Client: The target is 3-demethoxyubiquinol 3-hydroxylase from Pseudomonas paraeruginosa.

Target sequence: MSADRHYSPIDRFLLQADSALRTLLPFSGQPARPSPAIVEPDGELSEEDTRHIAGLMRINHTGEVCAQALYQGQSLTARLPEVREAMEEAAEEEIDHLAWCEQRIRQLGSRPSVLNPIFYGLSFGVGAAAGLVSDRVSLGFVAATEDQVCKHLDEHLAQIPQEDRKSRAILEQMRVDEEQHSSNALAAGGLRFPAPVKLGMSLLAKVMTKSTYRI

Starting minibinder: SEARREGEELLKEFETLKAILTSFARDLIENMGDGDEHKREELGATLFVIAAFSFLHPQIKAAL

Folding the sequences together gives this model.
Amino acid sequence: MSADRHYSPIDRFLLQADSALRTLLPFSGQPARPSPAIVEPDGELSEEDTRHIAGLMRINHTGEVCAQALYQGQSLTARLPEVREAMEEAAEEEIDHLAWCEQRIRQLGSRPSVLNPIFYGLSFGVGAAAGLVSDRVSLGFVAATEDQVCKHLDEHLAQIPQEDRKSRAILEQMRVDEEQHSSNALAAGGLRFPAPVKLGMSLLAKVMTKSTYRI
Amino acid sequence: SEARREGEELLKEFETLKAILTSFARDLIENMGDGDEHKREELGATLFVIAAFSFLHPQIKAAL
Repeated sequence: MSADRHYSPIDRFLLQADSALRTLLPFSGQPARPSPAIVEPDGELSEEDTRHIAGLMRINHTGEVCAQALYQGQSLTARLPEVREAMEEAAEEEIDHLAWCEQRIRQLGSRPSVLNPIFYGLSFGVGAAAGLVSDRVSLGFVAATEDQVCKHLDEHLAQIPQEDRKSRAILEQMRVDEEQHSSNALAAGGLRFPAPVKLGMSLLAKVMTKSTYRI
Repeated sequence: SEARREGEELLKEFETLKAILTSFARDLIENMGDGDEHKREELGATLFVIAAFSFLHPQIKAAL
């Protein structure tokens, strides 16, 4: 039992701080799977395309930072042990996505967003608050967030030229992984959010995407 | 600039959607019956989004 009676408050704080640092610091996580981009050829990209793709990959990287933070906040306040464990397992898979995106952003001559610590803190708070309301709301946020990520991935794939096989391979694998997360959260009993709430979440996501595209 | 224009449009969308969400939250409160766990959960999620808009609106406005 890794989470409960055997952890002091200081131990729980250190675990949360470690997760935050592994998410925010460059190349600090260890991916379980190699990047899908490794086996793909380099494409010849114009300078304009390179900057655009770097911006899109930065958005996707920050999205995974937010997802990691959301899962960690939710695991802190989850009431059912199986929900807590599911959140922790999902968070581990996001380490792969973080590493893949960061590597590609730097290969394109750019960097992850400087706003990531702010988005981590906000998303962690969202996750913790959702778990305080109920595990059903927490799982519902997971499903809704992963749907937003899938939507962004589809939009970005439509903008990335076919010649950039490396970036596309990363986003395609992430799309598969994230769709599974959304399906699992709903199957576990996640609340299906009303349309106005989902629209509000989509609009909040625009804050992240518009800010991280350039910064 | 285009970035400033987009930010101003986002703030207008926030105000509109916040009003819709507030009306939705009021309807949930007025129609909540005994043991209506789903409406309580929907209210919680609705209020959370409203609070996020209220927190972010001045931050975005200051950045513009």

Consultant: All the structures and binding outcomes here are computed predictions, not measurements.

Client: The first round makes the replacement F53→L in the binder. What happens?

Consultant: Computed binding goes up sharply. On the binder's second helix, F53 rests against the target's G200, L203 and L204. L53 keeps both leucines and lets go of G200. Elsewhere, binder F24 picks up target P196, while binder F48 loses target V126. A smaller, more flexible hydrophobic side chain may settle against this target helix more easily than a rigid ring. L53 enters the working design.

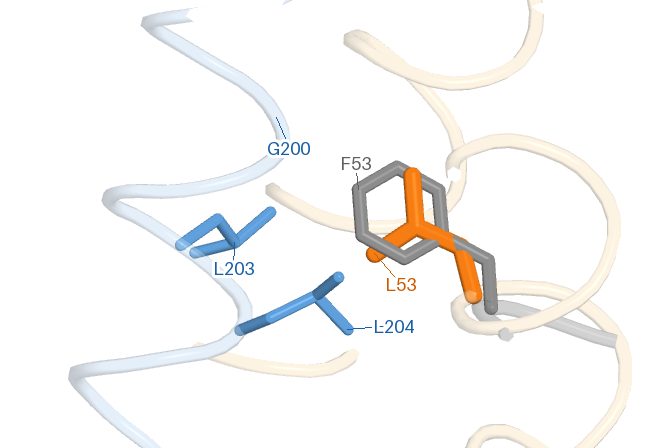
F53→L beside target G200, L203 and L204, with the old side chain in gray, the new one in orange and target residues in blue. These views use one predicted model apiece and draw its polar contacts as dashes; the text follows the consensus of the predictions, so the two can differ.

Client: What about E6→R, on the binder's first helix?

Consultant: That is a predicted loss. E6 forms a salt bridge with the target's K210, whereas R6 finds no lasting partner. The replacement puts a positive charge near a lysine, so it probably turns an attraction into a repulsion. E6 stays.

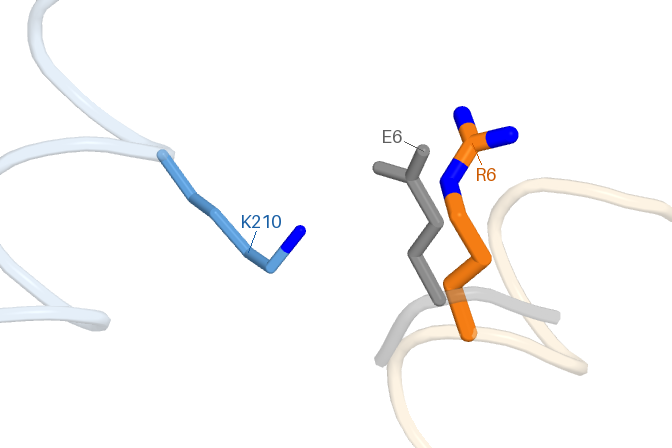
E6→R, shown with target K210.

Client: How does E41→L fare on the second helix?

Consultant: It is expected to hurt badly. E41 makes a hydrogen bond to the target's S134 and a salt bridge with R136, while lying against R136 and V137. Leucine preserves the packing but can make neither polar interaction, which suggests that the carboxylate supplies much of this position's value.

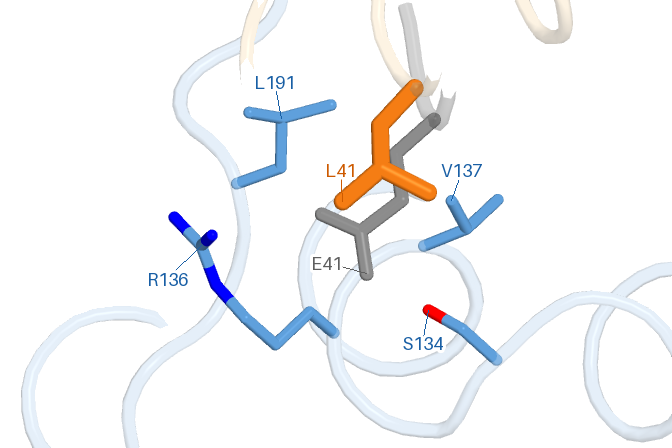
E41→L among target S134, R136, V137 and L191.

Client: And A45→W, one turn along that helix?

Consultant: The binder becomes far less likely to bind, by the model. A45 sits against the target's F193, and with tryptophan there is no reliable placement of the binder, so no new contacts can be described. Presumably a space that suits a methyl group cannot take a double ring.

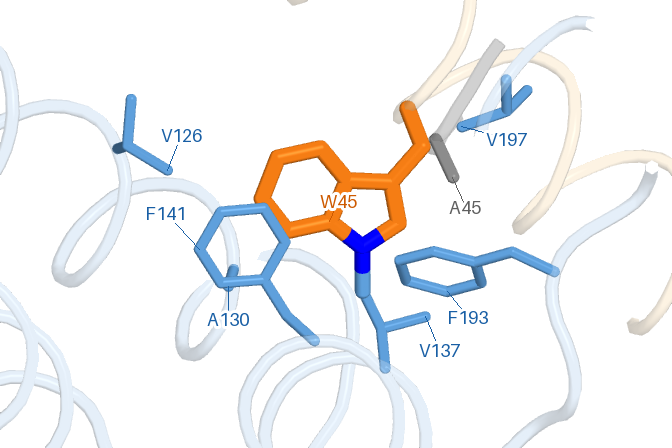
A45→W with nearby target residues, including V137, F141 and F193.

Client: What does F24→Y do?

Consultant: It brings a large predicted loss. F24, on the binder's first helix, lies against the target's P194 and P196, where a loop leads into a helix. Y24 holds only P194. Proline rings offer a good nonpolar surface for an aromatic side chain, and the added hydroxyl may shift the ring or be costly to bury.

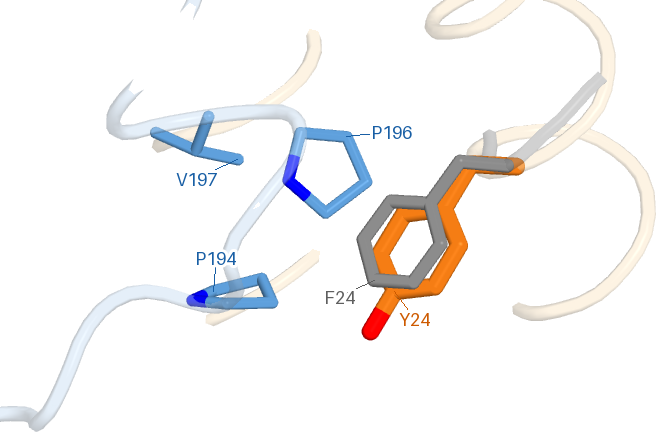
F24→Y next to target P194, P196 and V197.

Client: Back on the second helix, what comes of A52→R?

Consultant: Computed binding goes down. A52 touches the target's L204, and arginine keeps that contact while also reaching V126. Both partners are hydrophobic, so the extra reach probably fails to repay the cost of bringing a charge between them. The working design keeps alanine.

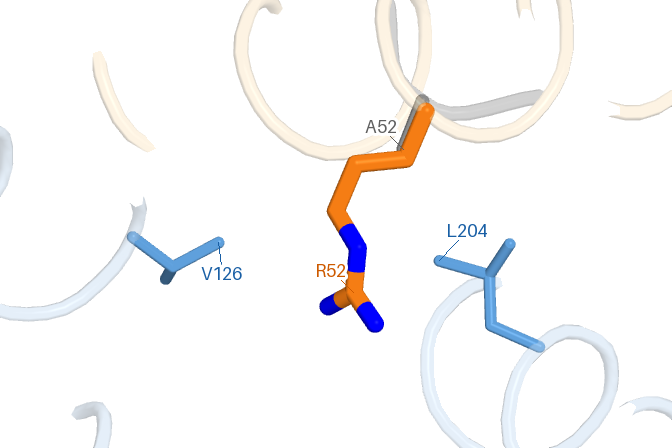
A52→R alongside target V126 and L204.

Client: The next round is T46→V. How does it go?

Consultant: Predicted binding falls steeply. T46, on the binder's second helix, only grazes the target's V197, while valine packs against it. That looks like a good hydrophobic match, so the contacts do not explain the result. The threonine hydroxyl may have a role that they miss.

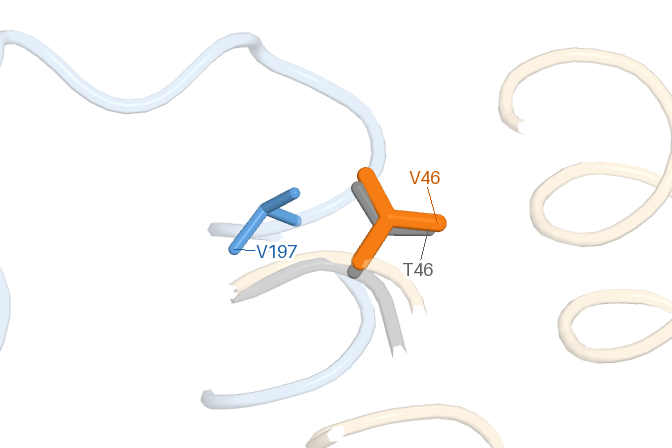
T46→V, shown with target V197.

Client: What if the replacement at binder position 41 is E41→F?

Consultant: The predicted loss is large. Glutamate's links to the target's S134 and R136 give way to a complex with no dependable arrangement. Phenylalanine, like leucine, cannot supply the hydrogen bond or the salt bridge, and its bulk may add a problem of fit. E41 is retained.

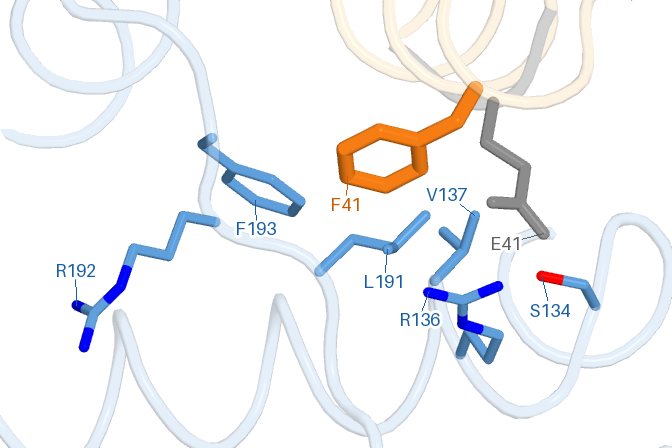
E41→F with surrounding target residues, including S134, R136 and V137.

Client: And E6→G?

Consultant: This is expected to hurt. The salt bridge to the target's K210 disappears, and glycine hardly reaches that lysine. Glycine can also loosen a helix, but since arginine loses ground here too, the simplest shared explanation is the missing negative charge.

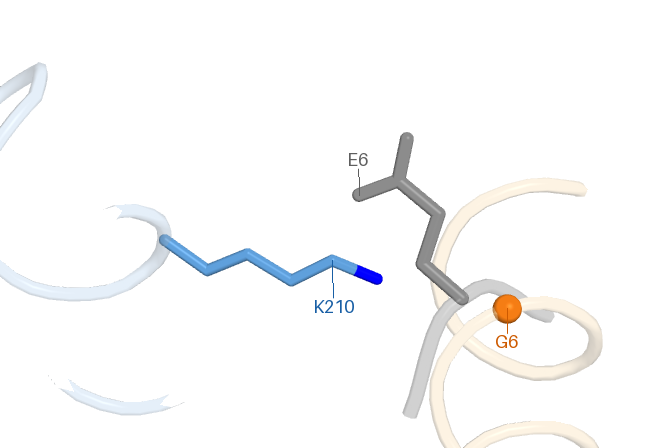
E6→G beside target K210.

Client: How does F24→L compare with the working design?

Consultant: It is less likely to bind, by the model. L24 keeps the target's P194 but loses P196. Binder I20 now touches P196, and binder F48 trades target F141 for V126. Tyrosine and leucine both give up the same proline contact, so phenylalanine seems best shaped of the three to span the pair.

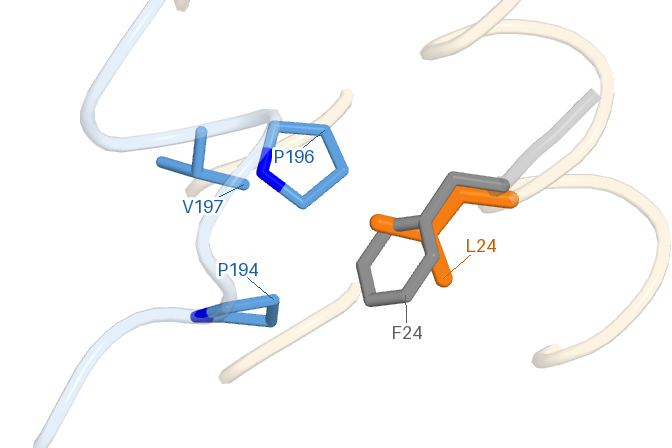
F24→L near target P194, P196 and V197.

Client: What is the effect of E42→K?

Consultant: Computed binding drops a long way. E42, on the binder's second helix, lies against L191 and P194 in a target loop, and with lysine the model cannot place the binder with confidence. The target's R192 belongs to that same loop, so a positive charge may be unwelcome, although E42 shows no salt bridge to it.

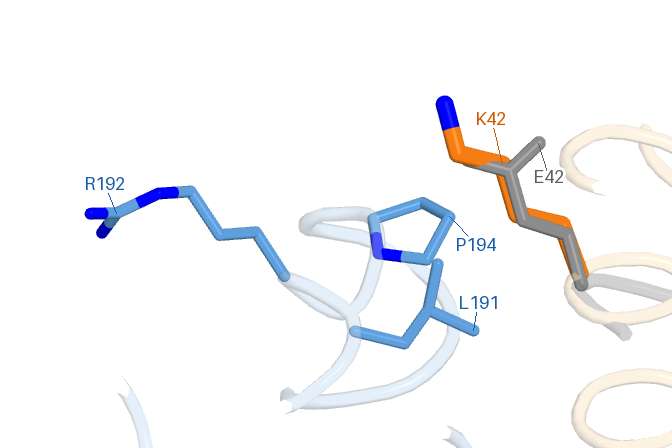
E42→K with target L191, R192 and P194.

Client: And V49→L, in the middle of the second helix?

Consultant: That is expected to hurt a great deal. V49 fits against the target's G200, while the leucine variant yields no trustworthy bound structure. Because glycine has no side chain, it lets a neighbouring helix come very close. Leucine's extra length could prop the two surfaces apart.

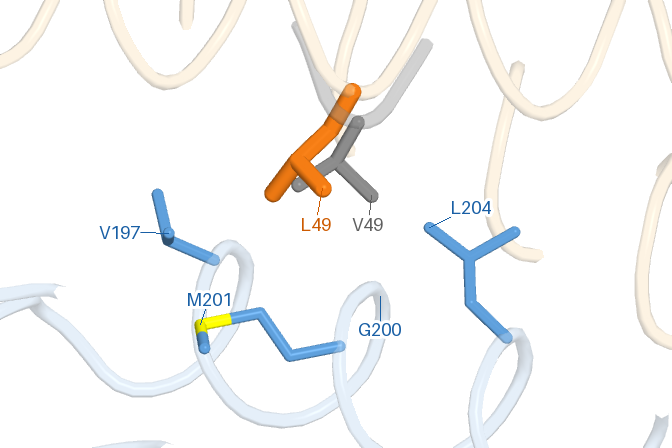
V49→L among target V197, G200, M201 and L204.

Client: What does the model make of E42→V?

Consultant: It predicts a loss. Valine touches the same target residues as glutamate, L191 and P194, so the contacts alone give no reason. Removing the negative charge may be the cost, which would fit the heavier loss when lysine reverses it. The working design still carries only F53→L.

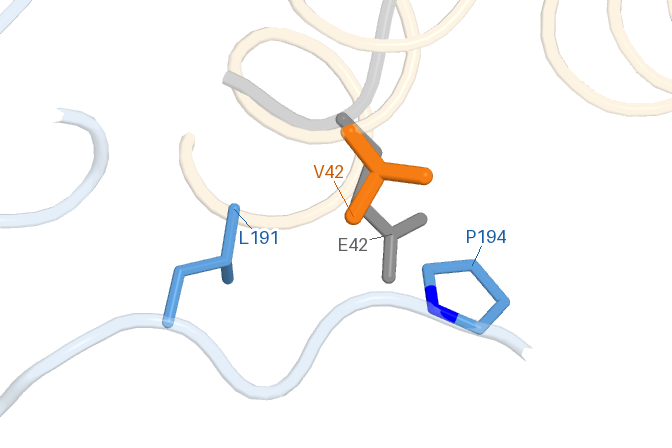
E42→V beside target L191 and P194.

Client: On the first helix, how does L17→V turn out?

Consultant: It gives a predicted gain. L17 meets the target's L199, G200 and L203, and V17 keeps just the two leucines. Binder L10 also loses target L203, and binder L21 loses target V197. Binder F48 regains target V126, but it does so in several losing variants too. The contacts offer no clear explanation, though a shorter side chain may let the helices sit together more comfortably near G200. V17 is carried forward.

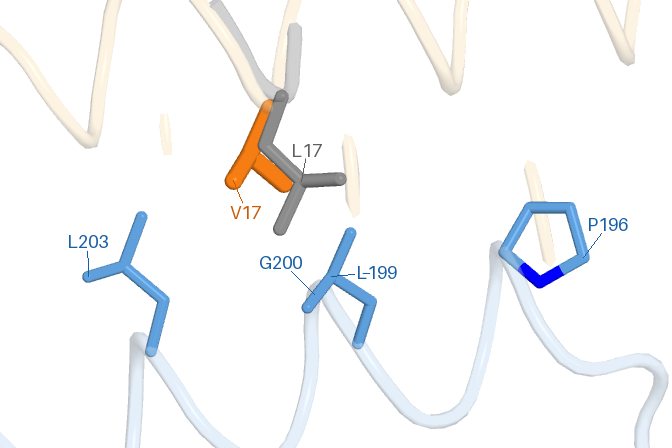
L17→V with target P196, L199, G200 and L203.

Client: What about L56→V, further along the second helix?

Consultant: Computed binding is essentially unchanged. L56 leans on the target's V207, and valine touches both V207 and L204. Either hydrophobic side chain appears adequate for this patch, and the added contact brings no evident benefit. The working design keeps L56.

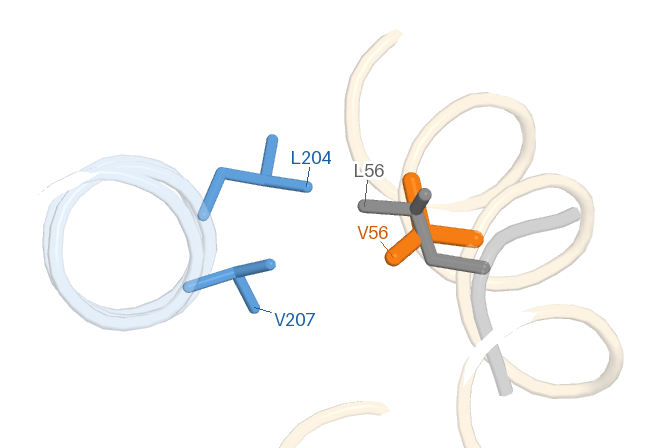
L56→V alongside target L204 and V207.

Client: And F48→I?

Consultant: The design is more likely to bind, by the model. At this stage F48, on the binder's second helix, contacts the target's V126 and A129. Isoleucine keeps both and adds A130 and F141. Binder A45 and V49 now reach target F141 as well, and binder F55 meets target L122, although binder E42 loses target L191. Exchanging the broad ring for a compact branched chain seems to seat this whole stretch of helix better. I48 joins the working design.

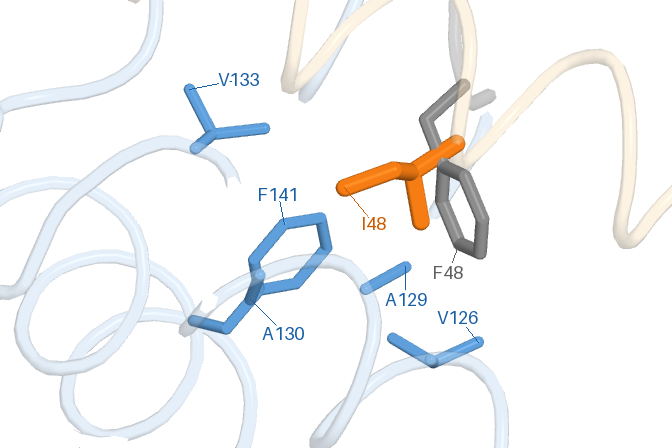
F48→I among target V126, A129, A130, V133 and F141.

Client: What happens with E42→D?

Consultant: Predicted binding holds about level. Glutamate and aspartate both rest against the target's P194. Aspartate is shorter but keeps the negative charge, so, taken with the lysine and valine rounds, this suggests that charge matters more here than length. E42 remains.

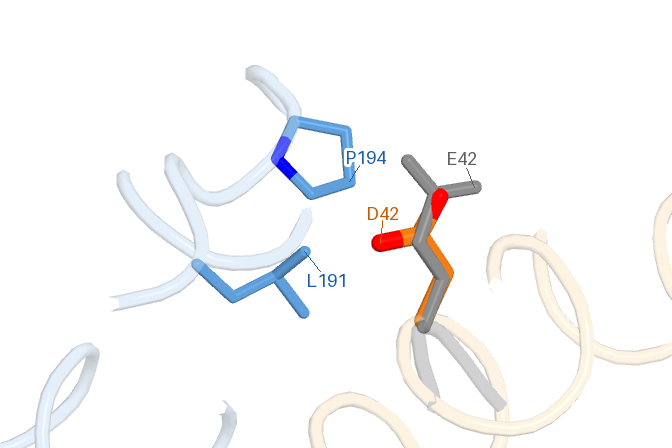
E42→D, shown with target L191 and P194.

Client: Which design comes out best overall?

Consultant: The one combining F53→L, L17→V and F48→I. Its computed binding is far above that of the start, and its interface is predicted with confidence.

Final sequence: SEARREGEELLKEFETVKAILTSFARDLIENMGDGDEHKREELGATLIVIAALSFLHPQIKAAL

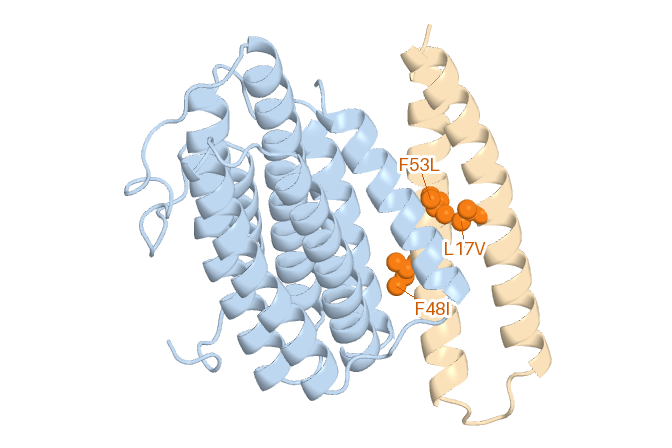
The final complex, with the target in pale blue, the binder in pale orange and the side chains that differ from the start as orange spheres.

Client: So what does this target want from a binder?

Consultant: The predictions favor a hydrophobic face of modestly sized side chains. Binder V17, V49, A52 and L53 cover the target helix around L199, G200, L203 and L204. Binder I48 fits against target V126, A129, A130 and F141, and binder A45 against F141 and F193. Aliphatic side chains do better than phenylalanine at binder positions 48 and 53, but position 24 prefers phenylalanine, which spans target P194 and P196. Binder position 56 accepts leucine or valine.

Around that face, the predictions favor acidic binder residues: E41 for target S134 and R136, glutamate or aspartate at 42, and E6, although its salt bridge to target K210 is not among the final design's contacts.

They argue against removing or reversing those charges, enlarging binder A45 or V49, putting arginine at 52, or exchanging T46 for valine. Added contacts alone are a poor guide, since several variants gain one without any rise in computed binding.